The target is mitochondrial inner membrane protease subunit 2, from Mesangiospermae.

Target sequence: MGTLSSLWLLSKRVVTGGLIGITISDRWFSLNPVRGFSMQPTLVPFTQASVGSLGGDVLLVEKFCLEKYRFSHGDVIIFKSPSDHRRMMVKRLIALPGDWIRDPESHDIIQIPYGHCWVEGDNSTSSFDSRAFGPIPLGLVKGRATHVIWPPQRVGRVQKRMPTGRISSI

Starting nanobody, numbered sequentially along the chain: QVQLVESGGGLVRTGGSLRLSCAASGSTFNNLVFKWYRQAPGLQREWIATIFSDGRVRYASSVEGRFTGSRENEETVYLYLNNLEPEDTAVYYCEVMDEYTELHYWGQGTQVTVSS

The predicted pose of the binder on its target:
Amino acid sequence: MGTLSSLWLLSKRVVTGGLIGITISDRWFSLNPVRGFSMQPTLVPFTQASVGSLGGDVLLVEKFCLEKYRFSHGDVIIFKSPSDHRRMMVKRLIALPGDWIRDPESHDIIQIPYGHCWVEGDNSTSSFDSRAFGPIPLGLVKGRATHVIWPPQRVGRVQKRMPTGRISSI
Amino acid sequence: QVQLVESGGGLVRTGGSLRLSCAASGSTFNNLVFKWYRQAPGLQREWIATIFSDGRVRYASSVEGRFTGSRENEETVYLYLNNLEPEDTAVYYCEVMDEYTELHYWGQGTQVTVSS
């Protein structure tokens, strides 16, 4: 009697914990491995040439920002590619709707359209970002990277950074 | 491995015209975006135009109305230089950006010289 009751209670706790974990993963967080070199040196991708480590960075991505599009300049965001909706990309958010940015090449000042943002990779020599496809709709954004959680030697917060000389704030 | 070939440079008189071309070759291309730049001796490299994968073109204000970019296909673009002036004398470079690899490639440049 007591052993069957205890197994039933444990079973209920395991199922409940599993459902909570699935819900959190679906609504609030995800784990995203880093692919590509566009966020170097901030993020390190898994590559076959660098197999001396335990692989590339794995990001903890929070989805709270999506409720009211609560993003800050310098956030690292995960989004669907505007040209290939199956491809997920990781870039740094440089500008928000209504911001004015300076294009470092033309020196022109560009205003970001309503409902759009401007994204750039930290590795300017190897990044396909808003410099190639222009501003992206905020609806493509799927979350904000907060931490590197793997590998153990790289665990920590993802740094929020903005290049100086970009006119994005008033 | 992607290779870029720029061509069409040369010597032309003031008021003349040239057509520059930039052709990318390699094993895989996806949504290429091309940029044109120029660099005169002793000056910083200047962005001229961007030719997007959908064929839209954005120009620097210094050349708008005189230069025309066009896309022949996914791998080849042109830059038409019209009403050339001596200050347009420079080496013209092509950069291509590949969406798939996120790599940037540069050509060797082609010399454009405008005589007065």

All structures and binding outcomes here are computational predictions, and none has been measured.

What does V33M/K35H/F52E do to the starting nanobody? Predicted affinity is far lower, and the model cannot place the variant reliably. Originally, Val33 and Phe52 lie against the target's Ala132, and Lys35 forms a salt bridge with its Glu105. Weakening that pairing while charging a nonpolar contact may be too disruptive.

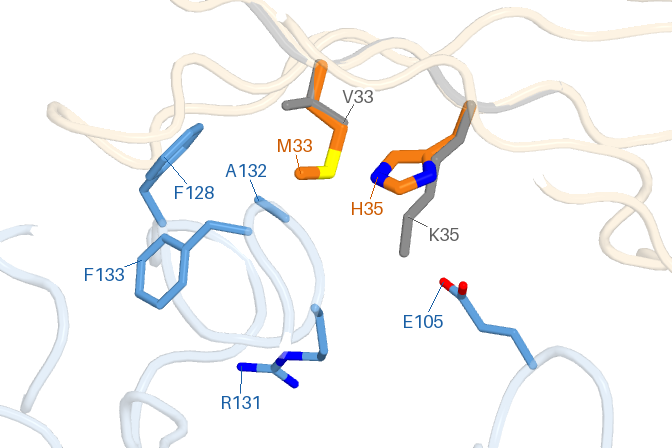
V33M and K35H on the earlier design's pose near target Glu105, Phe128 and Ala132, with old side chains gray, new ones orange and target residues blue. In every panel, a dashed line is a polar contact in that particular model; the description keeps to bonds found in a majority of the models.

How does R58L/E99I fare against the starting design? It is a much poorer predicted binder, with no dependable pose. Arg58 pairs with the target's Asp103, and Glu99 hydrogen-bonds to its Ser81 and Ser83. Hydrocarbon side chains can do neither.

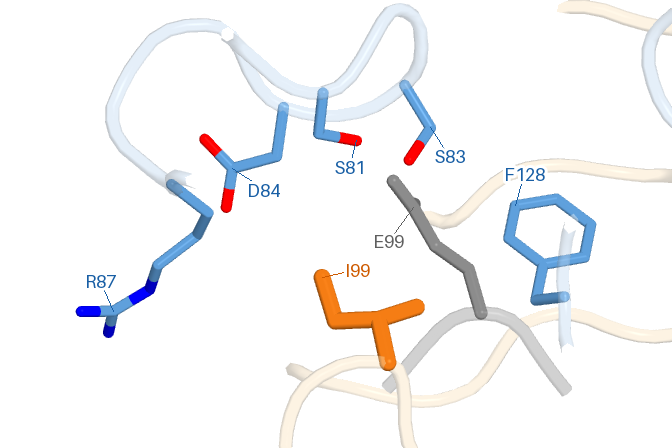
E99I near target Ser81, Ser83 and Arg87.

What happens with S53V/D98S? Computed binding goes up, making this the best design so far. Val53 grazes the target's Ser83, and position 98 still only brushes its Phe128. The binder's Glu99 gains packing against target Arg87 but loses a hydrogen bond to Ser83. These small shifts do not clearly explain the gain.

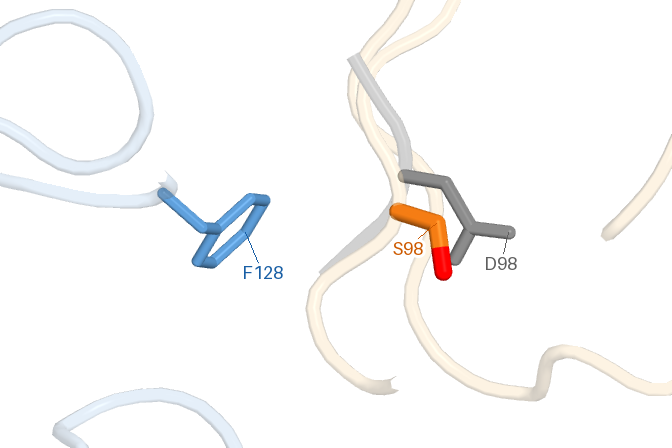
D98S beside target Phe128.

What comes of adding F29S/F52Y/Y100E? Predicted affinity is about the same, and the mutations are not kept. Tyr52 covers the target's Ala132 and Phe133 just as phenylalanine does. Position 29 stays off the interface, and position 100 only skims target Arg87.

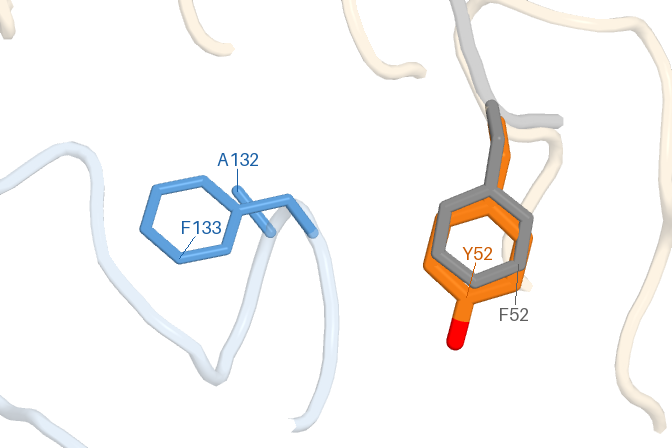
F52Y beside target Ala132 and Phe133.

How does the binder respond to E99L/Y100K/L103N? The modelled interaction gets far weaker, and no trustworthy pose emerges. Leucine cannot reproduce Glu99's hydrogen bond to target Ser81 or its salt bridge with Arg87, and Lys100 may repel that same arginine. Leu103 has little contact to lose.

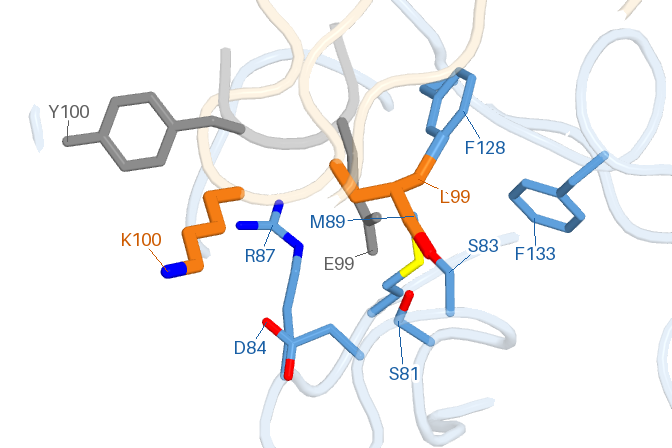
E99L and Y100K near target Ser81, Arg87 and Phe128.

What is the effect of T28I/V33A/F52Y? This variant is a better predicted binder and becomes the best design so far. Ala33 keeps the target's Ala132 but gives up Phe128, which the binder's Val53 now meets. Tyr52 extends its reach to the target's whole Arg131 to Gly134 stretch, while Ile28 makes no lasting contact. Since F52Y adds no contacts alongside Val33, the smaller alanine may let the ring settle in.

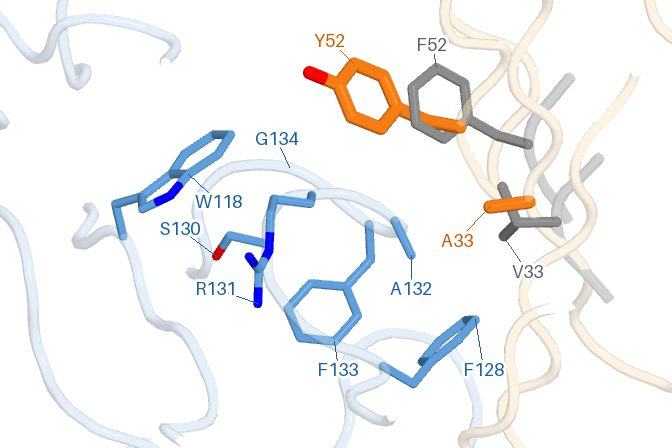
F52Y and V33A near target Phe128 and Arg131 to Gly134.

Where does R58P/S98T/E99Y lead? Computed binding goes down sharply. Pro58 loses arginine's contact with the target's Ile110, and Thr98 stays peripheral. Tyr99 lies against several target residues and still bonds to Ser81, but forfeits the Ser83 hydrogen bond and the Arg87 salt bridge. Bulk appears to be a poor substitute for charge here.

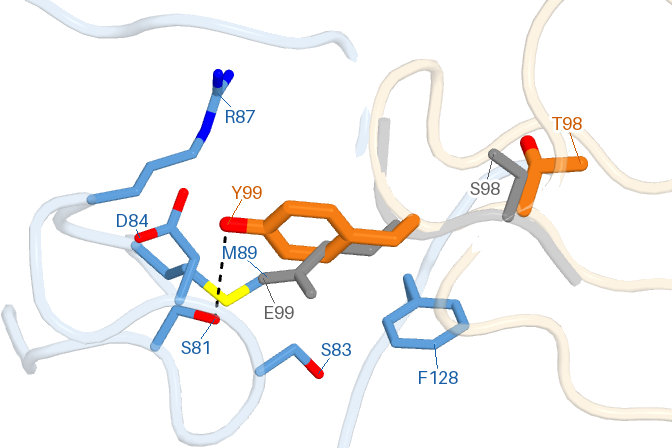
E99Y and S98T near target Ser81, Ser83, Arg87 and Phe128.

What does N31Y/Y52S/V53I change? Predicted affinity is much lower. Ser52 hardly reaches the target's Ala132, abandoning the surface the ring covers. Tyr31 loses asparagine's hydrogen bond to the backbone of target Ser83, and Ile53 retains Phe128 but loses the backbone bond to Ala132. Each loss could contribute.

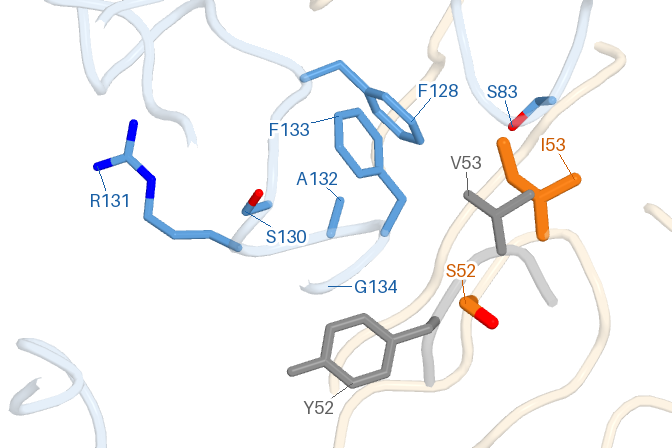
Y52S and V53I near target Phe128 and Arg131 to Gly134.

How does Y59N/E99D/E102V compare with the best design so far? The modelled interaction gets weaker. Asp99 keeps the salt bridge with target Arg87 but no longer bonds to Ser81 or Ser83, probably because it is shorter. Val102 loses glutamate's salt bridge with target Lys91 and the hydrogen bonds along Ser126 to Phe128. Position 59 remains marginal.

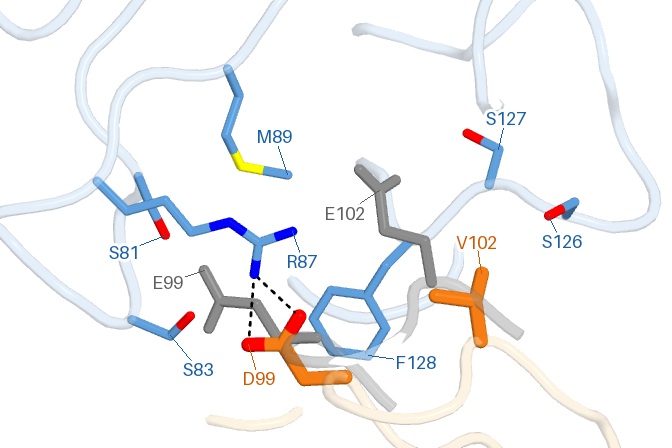
E102V and E99D near target Arg87 and Ser126 to Phe128.

What follows from N30H/N31L/M97I? The variant is a poorer predicted binder. Leu31 touches the target's Ser83 but cannot hydrogen-bond through its side chain. Ile97 keeps target Phe128 and loses Ala132, suggesting that methionine's longer reach is useful. Position 30 stays clear of the target.

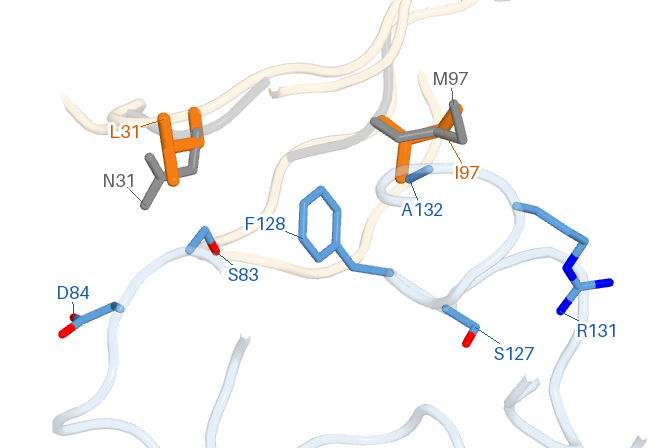
M97I and N31L near target Ser83, Phe128 and Ala132.

What about M97I/S98D/E99A? Computed binding goes down. Ile97 again misses the target's Ala132, and Asp98 only brushes Phe128. Ala99 preserves the backbone bond to target Arg87, but the salt bridge and serine hydrogen bonds disappear with the carboxylate, a likely part of the cost.

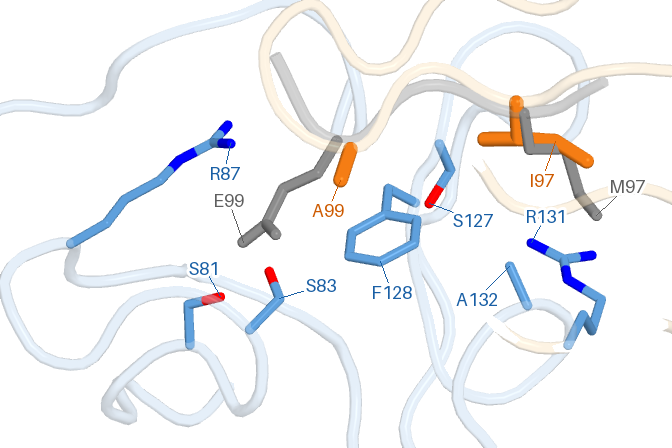
E99A and M97I near target Ser81, Arg87, Phe128 and Ala132.

How does V53W/R56H affect the complex? The modelled interaction gets much weaker. Trp53 meets the target's Pro82, Ser83 and Phe133, giving up valine's contact with Phe128 and its backbone bond to Ala132. His56 loses arginine's hydrogen bond to the Phe133 backbone. The binder's Tyr52 and Met97 also shed contacts, so the large ring may be displacing its neighbours.

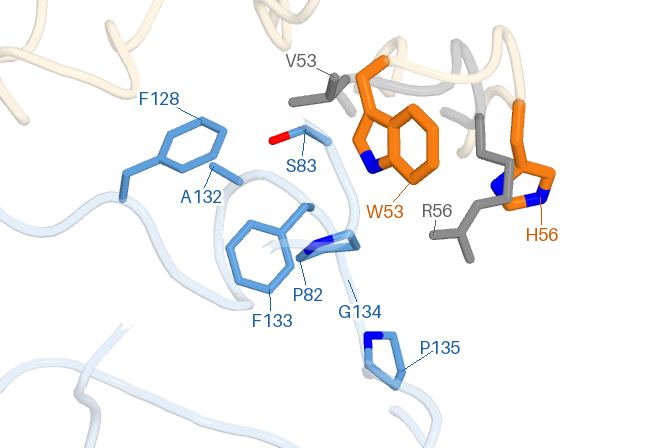
V53W and R56H near target Pro82, Phe128, Ala132 and Phe133.

What results from L32Y/Y100E/T101D? Predicted affinity is higher, and this becomes the best design so far. Glu100 makes a backbone hydrogen bond to the target's Arg87, which Tyr100 only grazes. Neither Tyr32 nor Asp101 holds a contact. Extra negative charge may suit the nearby arginine, but the earlier variant containing Y100E shows no gain, so that mutation cannot be credited alone.

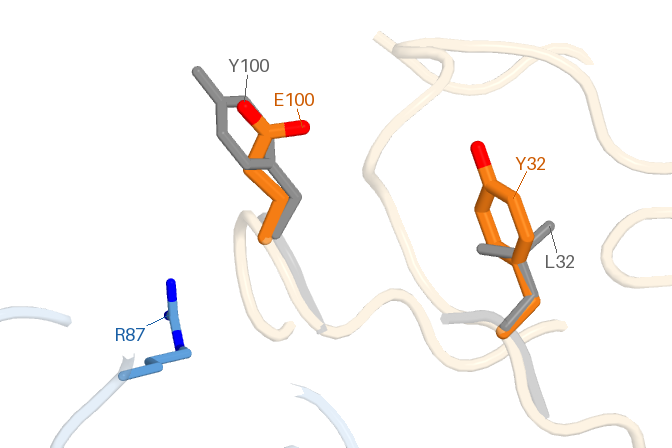
Y100E and L32Y with target Arg87.

How does Y52I/E99P perform? It is a far poorer predicted binder. Of the target stretch that Tyr52 covers, Ile52 retains only Ala132. Pro99 still touches target Phe128 but loses the bonds to Ser81, Ser83 and Arg87, having neither a carboxylate nor a backbone NH.

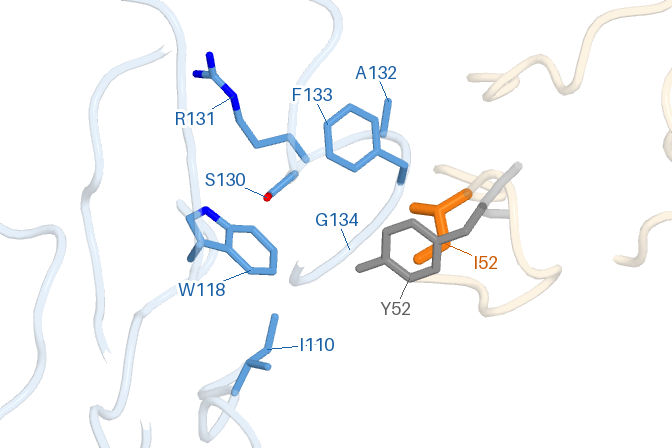
Y52I near target Arg131 to Gly134.

What does M97Y/E102N do? Computed binding goes down steeply, leaving no reliable pose to inspect. Tyrosine may crowd the space Met97 fills against the target's Phe128 and Ala132. Neutral asparagine cannot replace Glu102's salt bridges with target Arg87 and Lys91.

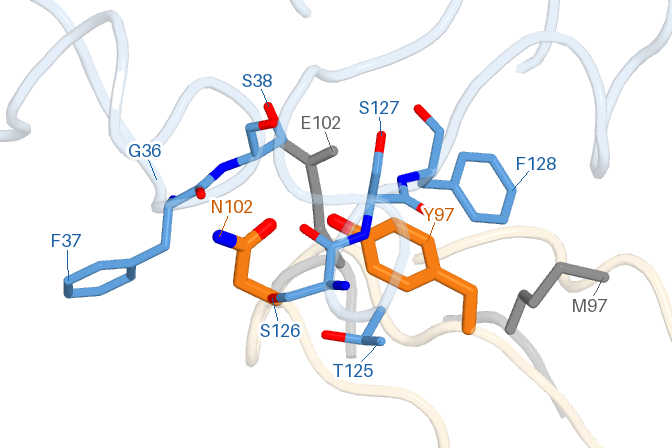
E102N and M97Y on the earlier design's pose, near target Ser126 to Phe128.

What happens under I28L/Y52L/E99A? Predicted affinity is far lower. Leu52, like isoleucine, reaches only the target's Ala132, suggesting that greasiness without a flat ring is not enough. Ala99 again lacks the bonds to target Ser81 and Ser83, and position 28 remains outside the interface.

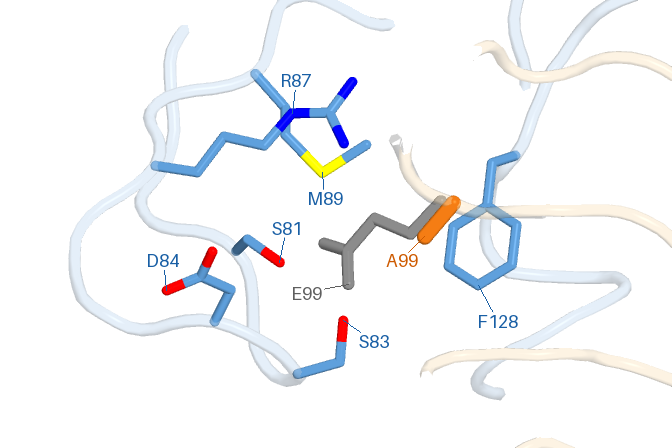
E99A near target Ser81, Ser83 and Arg87.

How does Y52F/R58F/H104D turn out? The modelled interaction gets weaker. Phe52 keeps all of tyrosine's contacts, which points toward the other mutations. Phe58 still rests on the target's Ile110 but loses the salt bridge with Asp108. Asp104 nearly leaves target Thr125 and loses histidine's hydrogen bond to the Ser127 backbone.

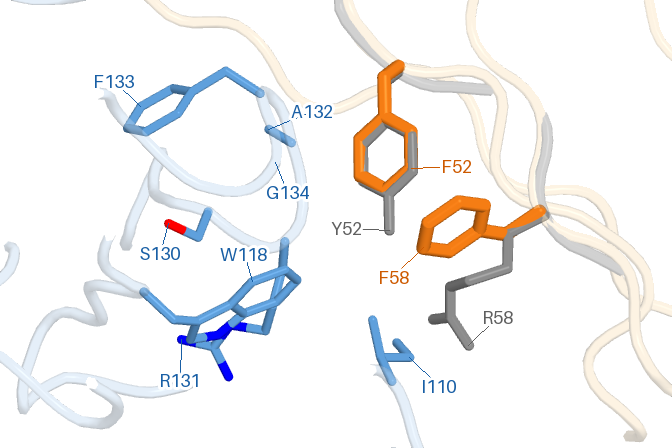
Y52F and R58F near target Ile110 and Arg131 to Gly134.

The best design overall carries T28I/L32Y/V33A/F52Y/S53V/D98S/Y100E/T101D. It is a far better predicted binder than the start, with a confidently modelled interface.

Its sequence: QVQLVESGGGLVRTGGSLRLSCAASGSIFNNYAFKWYRQAPGLQREWIATIYVDGRVRYASSVEGRFTGSRENEETVYLYLNNLEPEDTAVYYCEVMSEEDELHYWGQGTQVTVSS

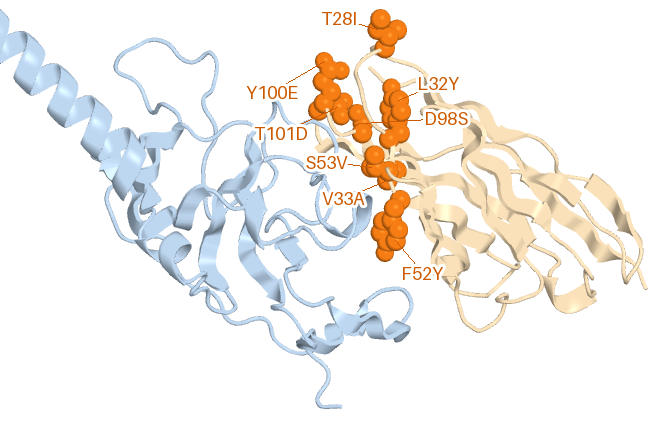
The final complex, with the target pale blue, the binder pale orange and side chains that differ from the start as orange spheres.

Against the target's Phe128 and Arg131 to Gly134, the predictions favor an aromatic ring at binder position 52, a small Ala33, a compact Val53 and a flexible Met97. At the neighbouring polar patch, they favor Glu99 for the target's Ser81, Ser83 and Arg87, and Glu102 for its Arg87, Lys91 and Ser126 to Phe128.

Around this core, the favored design pairs binder Lys35 and Tyr37 with target Glu105, and binder Arg58 with target Asp108. The binder's Asn31, Arg56 and His104 supply hydrogen bonds to the target's backbone.

The predictions argue against removing the ring at 52, enlarging 53 beyond valine, or replacing Met97, Glu99 or Glu102. Every variant that does so has lower computed binding, although each carries several mutations, so their individual costs remain uncertain.